# Side-chain replacements in a nanobody directed at a Streptomyces WXG100 protein

A helical surface crowded with charges of both signs poses an awkward chemical problem. A side chain that pairs with one charge may be repelled by its neighbour, and any polar group that is buried must be compensated for the water it loses. The site considered here, on a WXG100 family type VII secretion target from Streptomyces, mixes arginines and carboxylates with aromatic and aliphatic side chains. The binder is a nanobody of 125 residues.

Target sequence: MSHTFEELVAKQRAADEAHTRVEQLRETYGPPAQERWTGTQSGTYETALRAWRDLARDLQTALSEYASEAGRPRPEIETEVERAARSGPADGGAPGTDGA

Starting nanobody: EVQLVESGGGVVQPGGSLRLSCAASGFRFSRRIMYWYRQAAGIERELIAAISPLGDTLYVDSVKGRFTISRDNSENTMYLQMNSLRAEDTGLYYCARAIDVLNFTLSPDVEIDSWGQGTLVTVSS

Here is the predicted structure of the unmutated complex.
């Protein structure tokens, strides 16, 4: 196997964190608009967006490779990995945040 | 199990409005590119609108300015607000999930891995 399930979960969490960063920037700066954002805000947003895109691509590639090697549909693997990533690493001390 | 369930279709007069919903379950809806397609009798399914995980939207020319796609990630639901409806808008409307999480486009090469069952919209006098 080129990947382990635990590696996929880690990649999922990294992509989720990057996505959350992009969402936070949109909340802080307001919806993207040509005239609202400063050059610095636009640069910060674009950097966060690229980071998310890179992590999401890495995850997508790994999911496809894992699914192919396991002989299983990628959507099934995706659902399992997403569920595991939401549960946190064996730490029940604080309530997890549901995906939305 | 991935499920997409459309609702909100019906019969409406020309110039009228309808709001379609697509309830999603079994996956992280907030992370996926989603599409609306429609299909008139005897015609191939036609992509009409797209929405990214972050809420960016794309529309084909035939619906631009009349239809608005939106999503509520907290409710795992996508919407299509259809205004100024015309007879040629009649058809089955499908929500669809793109297999690729990054490629946000209206290209006919878009690959869909999950479809809803469709909701019927009829625009007639």
């Amino acid at each position: 196997m080129s990947h382990t399930f635990e590696e996929l979960v880690a990649k999922q969490r990294a992509a989720d964190e990057a996505h959350t960063r992009v969402e936070q920037l949109r909340e802080t700066y307001g919806p993207p608009a040509q005239e609202r954002w400063t050059g610095t805000q636009s640069g910060t947003y674009e950097t966060a967006l690229r980071a998310w895109r890179d992590l999401a691509r890495d995850l997508q590639t790994a999911l496809s490779e894992y699914a192919s090697e396991a002989g299983r549909p990628r959507p099934e693997i995706e659902t399992e990995v997403e569920r595991a990533a939401r549960s946190g690493p064996a730490d029940g001390g604080a309530p997890g945040t549901d995906g939305a | 199990e991935v499920q997409l369930v459309e609702s909100g279709g019906g019969v409406v007069q020309p110039g009228g409005s309808l709001r379609l919903s697509c309830a999603a379950s079994g996956f992280r809806f907030s992370r996926r590119i989603m599409y609306w397609y429609r299909q008139a009798a005897g015609i191939e399914r036609e992509l009409i609108a797209a929405i990214s995980p972050l809420g960016d939207t794309l529309y084909v020319d035939s619906v631009k300015g009349r239809f608005t796609i939106s999503r509520d990630n907290s409710e795992n639901t996508m919407y299509l607000q259809m205004n100024s409806l015309r007879a040629e808008d009649t058809g089955l409307y499908y929500c669809a999930r793109a297999i690729d999480v990054l490629n946000f486009t209206l290209s006919p090469d878009v690959e869909i891995d999950s479809w809803g069952q469709g909701t019927l919209v009829t625009v007639s006098s």

Numbering runs sequentially along each chain and follows no antibody scheme. All structures and outcomes are computed, with binding predicted from a model's score for the interface. Each variant is built on and compared with the template, the best design up to that point.

## R28Y/D56Y

The variant R28Y/D56Y is inferior to the starting template by the score. In CDR1, R28 forms a salt bridge with target D16 while lying near target R86, whereas D56 in CDR2 has no stable partner. Tyrosine cannot keep that ion pair, but the variant has no reliable modelled pose, and neither replacement can be blamed alone.

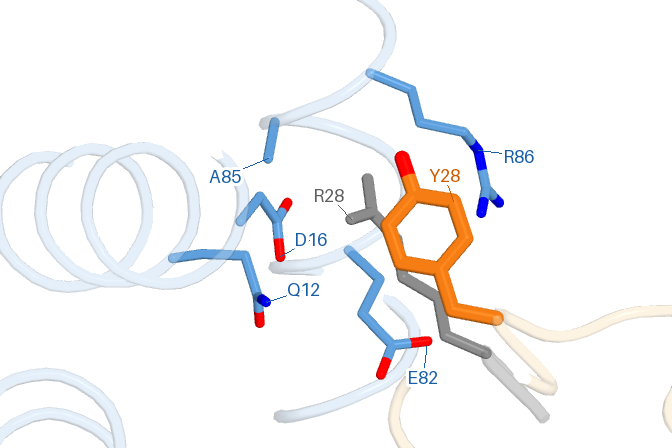
R28Y near target Q12, D16, E82, A85 and R86, with the old side chain in gray, the new one in orange and target residues in blue. The close-ups each come from a single predicted structure, whose polar contacts are dashed; the text follows the consensus of the predictions, so the two can differ.

## G26L/D100N

By the score, G26L/D100N is inferior to the template. G26 in CDR1 only grazes target T79, and D100 in CDR3 forms a hydrogen bond with target Q60. Leucine may restrict a backbone that glycine leaves flexible, or asparagine may be a poorer acceptor than aspartate. The variant's placement is too uncertain to distinguish these possibilities.

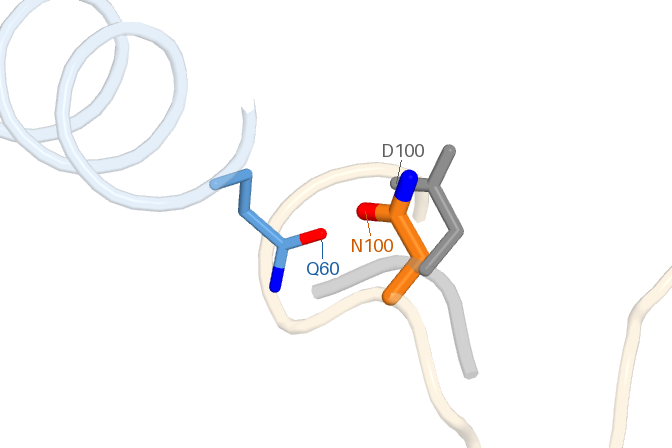
D100N beside target Q60.

## R32E

The CDR1 charge reversal R32E is far inferior by the score. R32 pairs with target E78, although it also sits close to target R74. Glutamate might seem to suit that arginine, yet no dependable complex emerges. The likely inference is that the pairing with E78 matters more, and that a carboxylate turns attraction into repulsion.

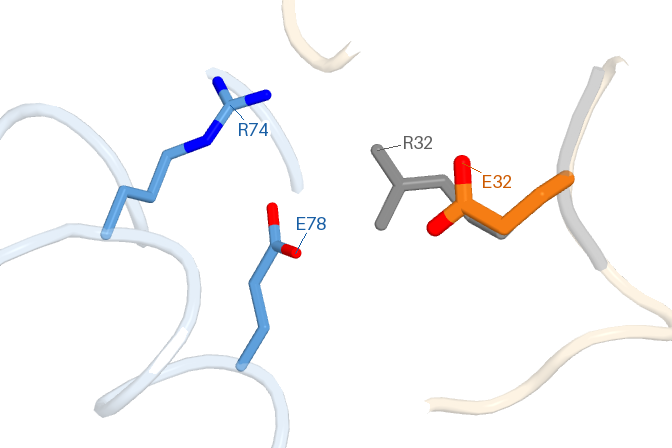
R32E, laid onto the template's pose, with target R74 and E78.

## P53R

With P53R in CDR2, the nanobody is far inferior by the score. The compact proline makes only marginal contact with target H19. A long, charged arginine may not fit against this part of the helix, although the model gives no trustworthy geometry to confirm a clash.

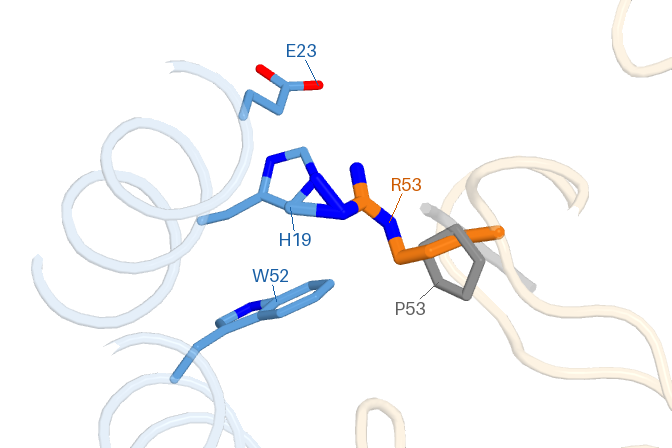
P53R with target H19, E23 and W52.

## D56K/L102T

The pair D56K/L102T ranks as inferior to the template. D56 has no persistent contact, but L102 in CDR3 rests against target W52, R53, A56 and R57, where a ring, a methyl group and arginine methylenes offer nonpolar surface. The shorter, more polar threonine would probably cover it poorly. The new contacts are unresolved, and the charge reversal may contribute.

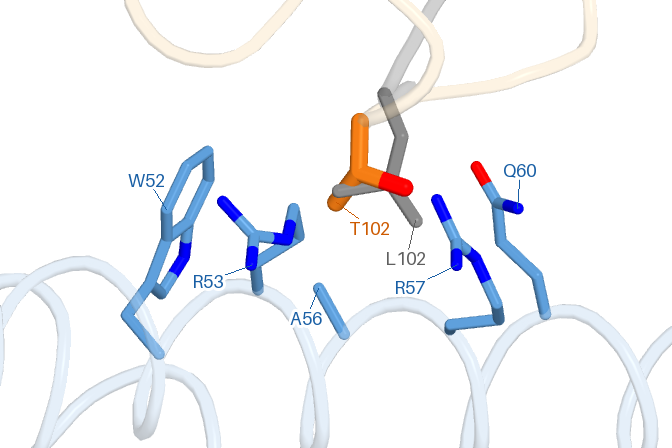
L102T with target W52, R53, A56, R57 and Q60.

## D56Q/D100T

D56Q/D100T is far inferior by the score. Both replacements remove a negative charge, and threonine, branched close to the backbone, may fail to reproduce the hydrogen bond from D100 to target Q60. Without a settled pose, the contacts do not explain the size of the loss.

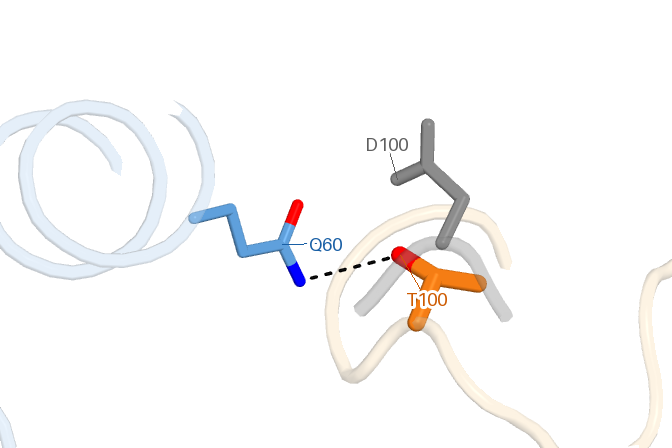
D100T beside target Q60.

## R31Y/L102V

Combining R31Y with L102V gives a variant that is inferior by the score. R31 in CDR1 forms a salt bridge with target D16 and lies against target H19, to which it also hydrogen-bonds. Tyrosine lacks the charge, while valine has less reach than leucine toward the patch around target W52. Either could be costly, and the model cannot place this variant with assurance.

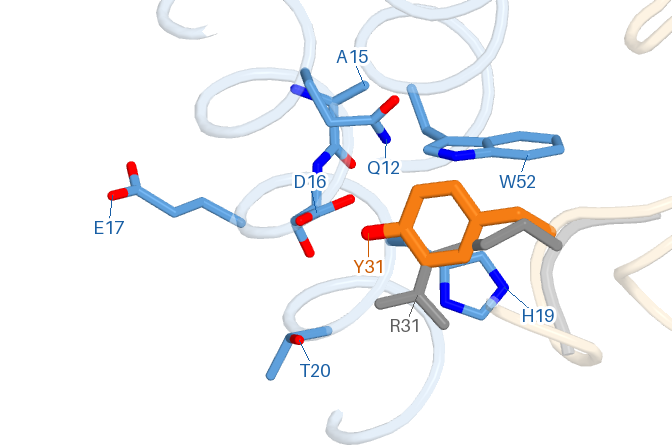
R31Y with target Q12, A15, D16, E17, H19, T20 and W52.

## L54D/L102A

The score marks L54D/L102A as far inferior. L54 in CDR2 lies against target V22 and R26, with a backbone hydrogen bond to the latter. Aspartate could in principle pair with that arginine, but no convincing arrangement is found. Removing nonpolar bulk from CDR2 and CDR3 together plausibly accounts for the loss.

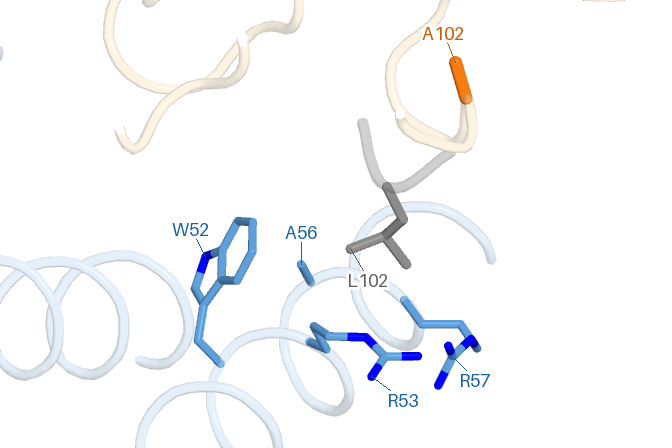
L102A, superposed on the template's pose, with target W52, R53, A56 and R57.

## P53S

The single replacement P53S is far superior by the score and becomes the template. Where proline scarcely reaches target H19, serine sits against it and forms a hydrogen bond, while binder R31 gives up its own bond to that histidine. A small hydroxyl-bearing residue appears to suit a space that arginine does not. Release from proline's backbone constraint may also help.

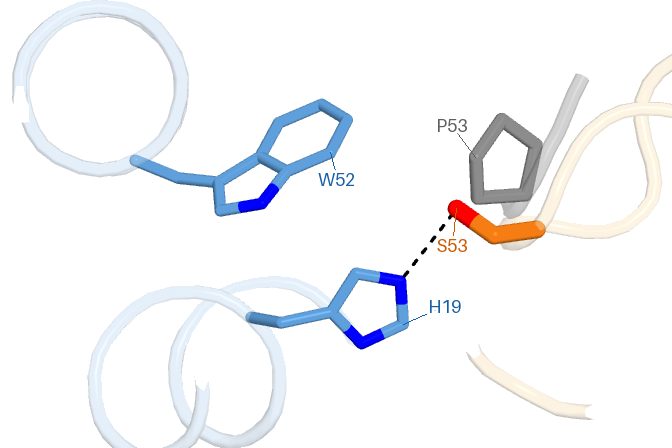
P53S with target H19 and W52.

## R28F/L54F

Built on the serine template, R28F/L54F is superior by the score, and both replacements are carried forward. F28 loses the salt bridge to target D16 but removes a positive charge near target R86. It lies against both residues and target E82, to which it adds a backbone hydrogen bond.

F54 keeps leucine's contacts with target H19, V22 and R26 and extends to E23 and W52, as a broader ring can. Elsewhere, binder G26 gains a backbone hydrogen bond to target T79, and binder R31 a salt bridge with target E23. Fuller packing is a reasonable explanation, although the share of each replacement is unknown.

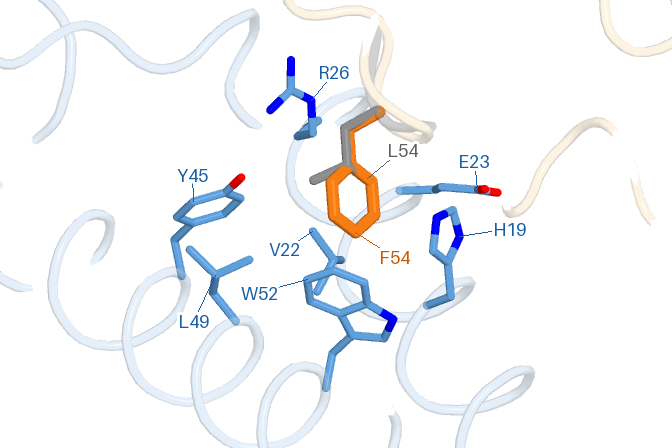
L54F with target H19, V22, E23, R26, Y45, L49 and W52.

## S30D/R32G

In CDR1, S30D/R32G is inferior by the score. S30 only brushes target H19, whereas D30 forms a salt bridge with target R86. Glycine, however, forfeits the pairing of R32 with target E78. Binder F28 also loses its packing against target D16 and its backbone bond to E82, while binder R31 loses a hydrogen bond to target T20 and approaches the positive R86. The new ion pair apparently cannot offset these changes.

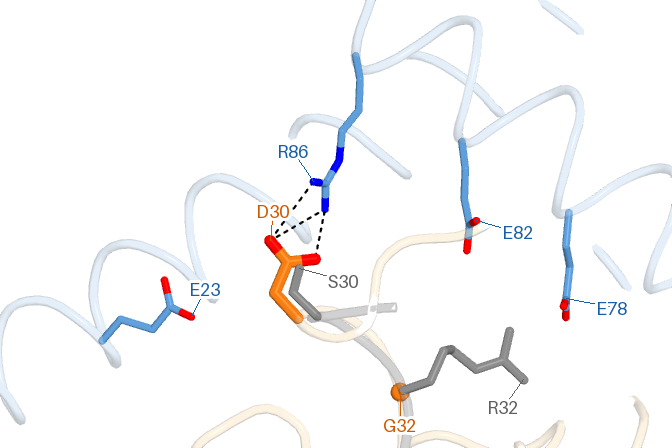
S30D/R32G with target E23, E78, E82 and R86.

## D100Y/L102W

The CDR3 variant D100Y/L102W is roughly equivalent by the score, so the template stands. Y100 exchanges aspartate's hydrogen bond for packing against target A56, L59, Q60, L63 and E78, with backbone hydrogen bonds to R74 and E78. W102 keeps leucine's contacts except target W52 and adds a backbone bond to target Q60.

Binder R31 now lies against target D16, and binder R32 is no longer close to target R74. However, binder R97 loses its salt bridge with target E78, and G26 its bond to target T79. Gains and losses seem to cancel.

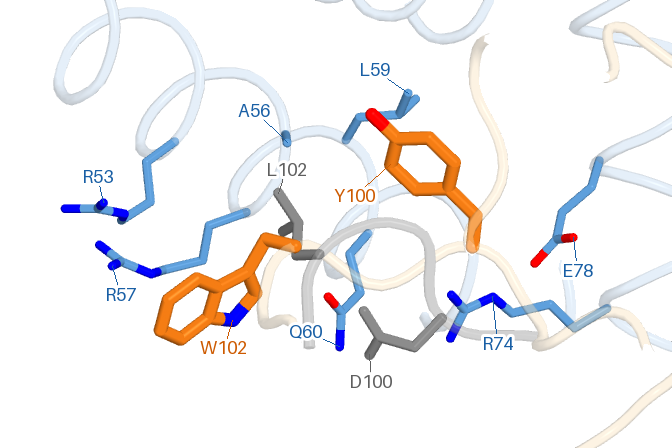
D100Y/L102W, with the old binder laid onto the new pose, near target R53, A56, R57, L59, Q60, R74 and E78.

## F28L/I99R

By the score, F28L/I99R is superior, and it becomes the template. L28 retains the packing and backbone bond at target E82 but gives up target D16 and R86. In CDR3, R99 keeps isoleucine's backbone bond to target R74 and now lies against that residue despite their like charges. Arginines can stack, and nearby carboxylates may soften the repulsion, but the gain cannot be assigned to either replacement alone.

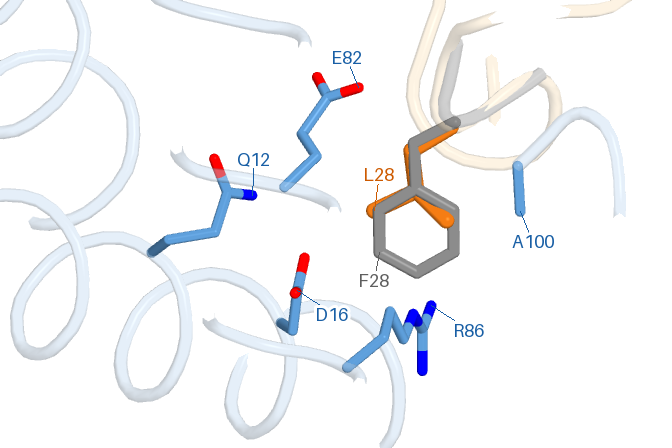
F28L with target Q12, D16, E82, R86 and A100.

## D113N

D113N in CDR3 is inferior by the score. Aspartate rests on target P75 close to target E78, so removing its charge might look helpful, but asparagine makes only faint contact with either. Binder R99 stops packing against target R74, and V101 loses its backbone bond to target Q60. These losses seem to outweigh a regained backbone bond from F54 to target R26 and the separation of binder R32 from target R74.

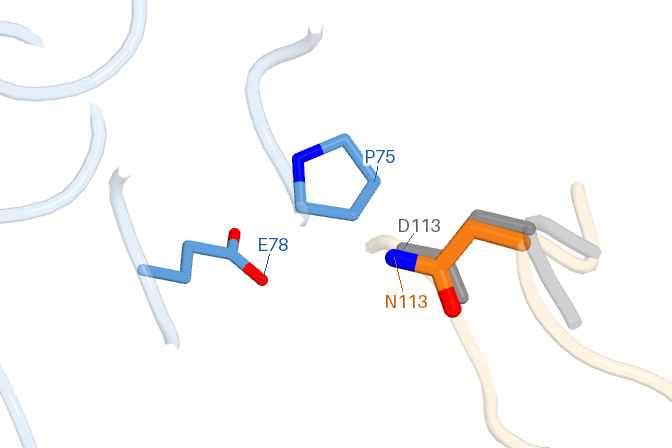
D113N with target P75 and E78.

## L28K

The replacement L28K is about level with the template by the score and is not retained. Lysine preserves the packing and backbone bond at target E82 and adds packing and a salt bridge at target D16. Binder F54 also regains its backbone bond to target R26. The added ion pair may repay little more than the cost of shedding water.

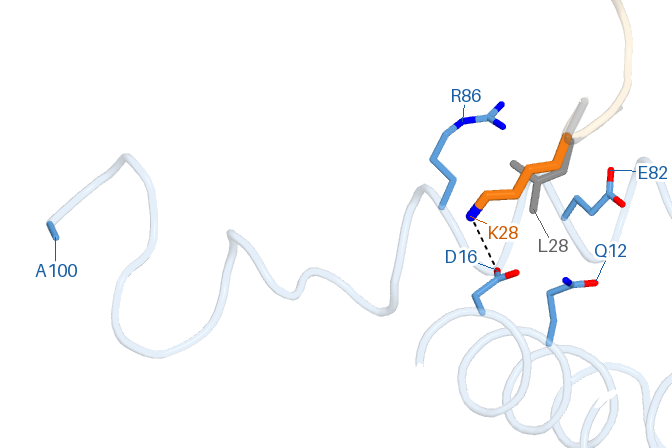
L28K with target Q12, D16, E82, R86 and A100.

## S53P/F54L

S53P/F54L, which restores the starting CDR2, is far inferior by the score. Proline contacts target W52 in place of serine's hydrogen bond and packing at H19. Leucine merely skims the surface that phenylalanine covers, and binder R31 loses its links to target T20 and E23. The result agrees with the isolated effect of P53S, though it does not establish the separate value of F54.

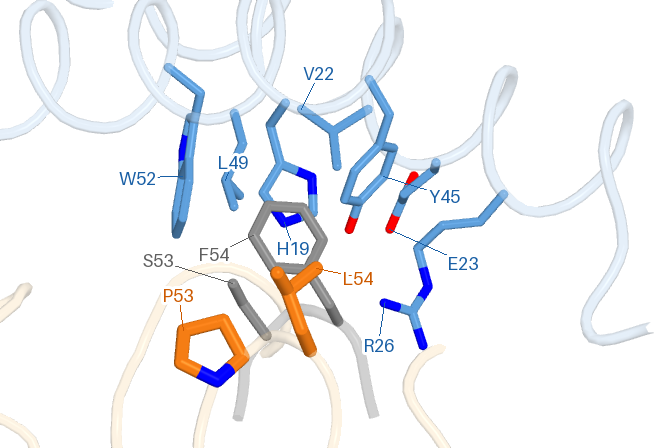
S53P/F54L with target H19, V22, E23, R26, Y45, L49 and W52.

## R28L/P53S/L54F/I99R

The best design overall carries R28L/P53S/L54F/I99R relative to the start. It is far superior to the starting nanobody by the score, and its interface is predicted with confidence.

Final nanobody: EVQLVESGGGVVQPGGSLRLSCAASGFLFSRRIMYWYRQAAGIERELIAAISSFGDTLYVDSVKGRFTISRDNSENTMYLQMNSLRAEDTGLYYCARARDVLNFTLSPDVEIDSWGQGTLVTVSS

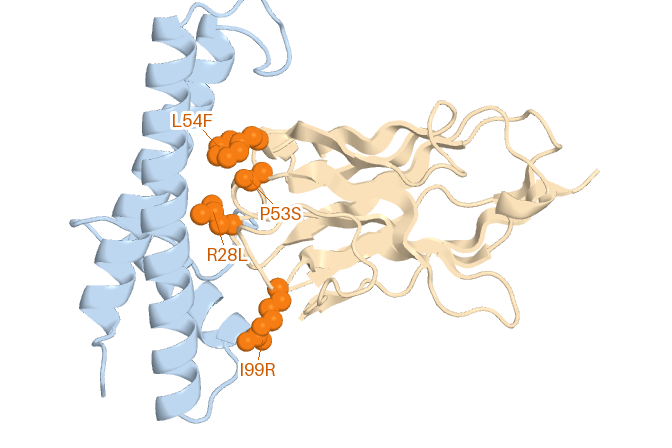
The whole final complex, with the target in pale blue, the binder in pale orange and side chains that differ from the start as orange spheres.

In CDR2, the predictions favor a small hydrogen-bonding residue at position 53, facing target H19, which is the clearest single gain. They also favor a nonpolar residue at 54, with phenylalanine covering target H19, V22, E23, R26 and W52. Nearby, binder D56 pairs with target R26 in the final model.

In CDR1, the favored arrangement has R31 bridging target D16 and E23, and R32 joining R97 of CDR3 at target E78. Position 28 accepts leucine or lysine, both of which keep the backbone bond to target E82. In CDR3, the modelled interface rests on R99 at target R74, V101 at target Q60, D113 at target P75, and a sizeable nonpolar residue at 102 against target R53, A56 and R57.

The predictions disfavor proline or arginine at binder position 53, glutamate at 32 and asparagine at 113. On the weaker evidence of paired replacements, they also disfavor shortening L102, placing aspartate at 54, removing the arginine at 31 or 32, and placing asparagine or threonine at 100. Extra bulk or an added salt bridge does not by itself improve predicted binding, particularly when existing contacts with target E78 are lost in exchange.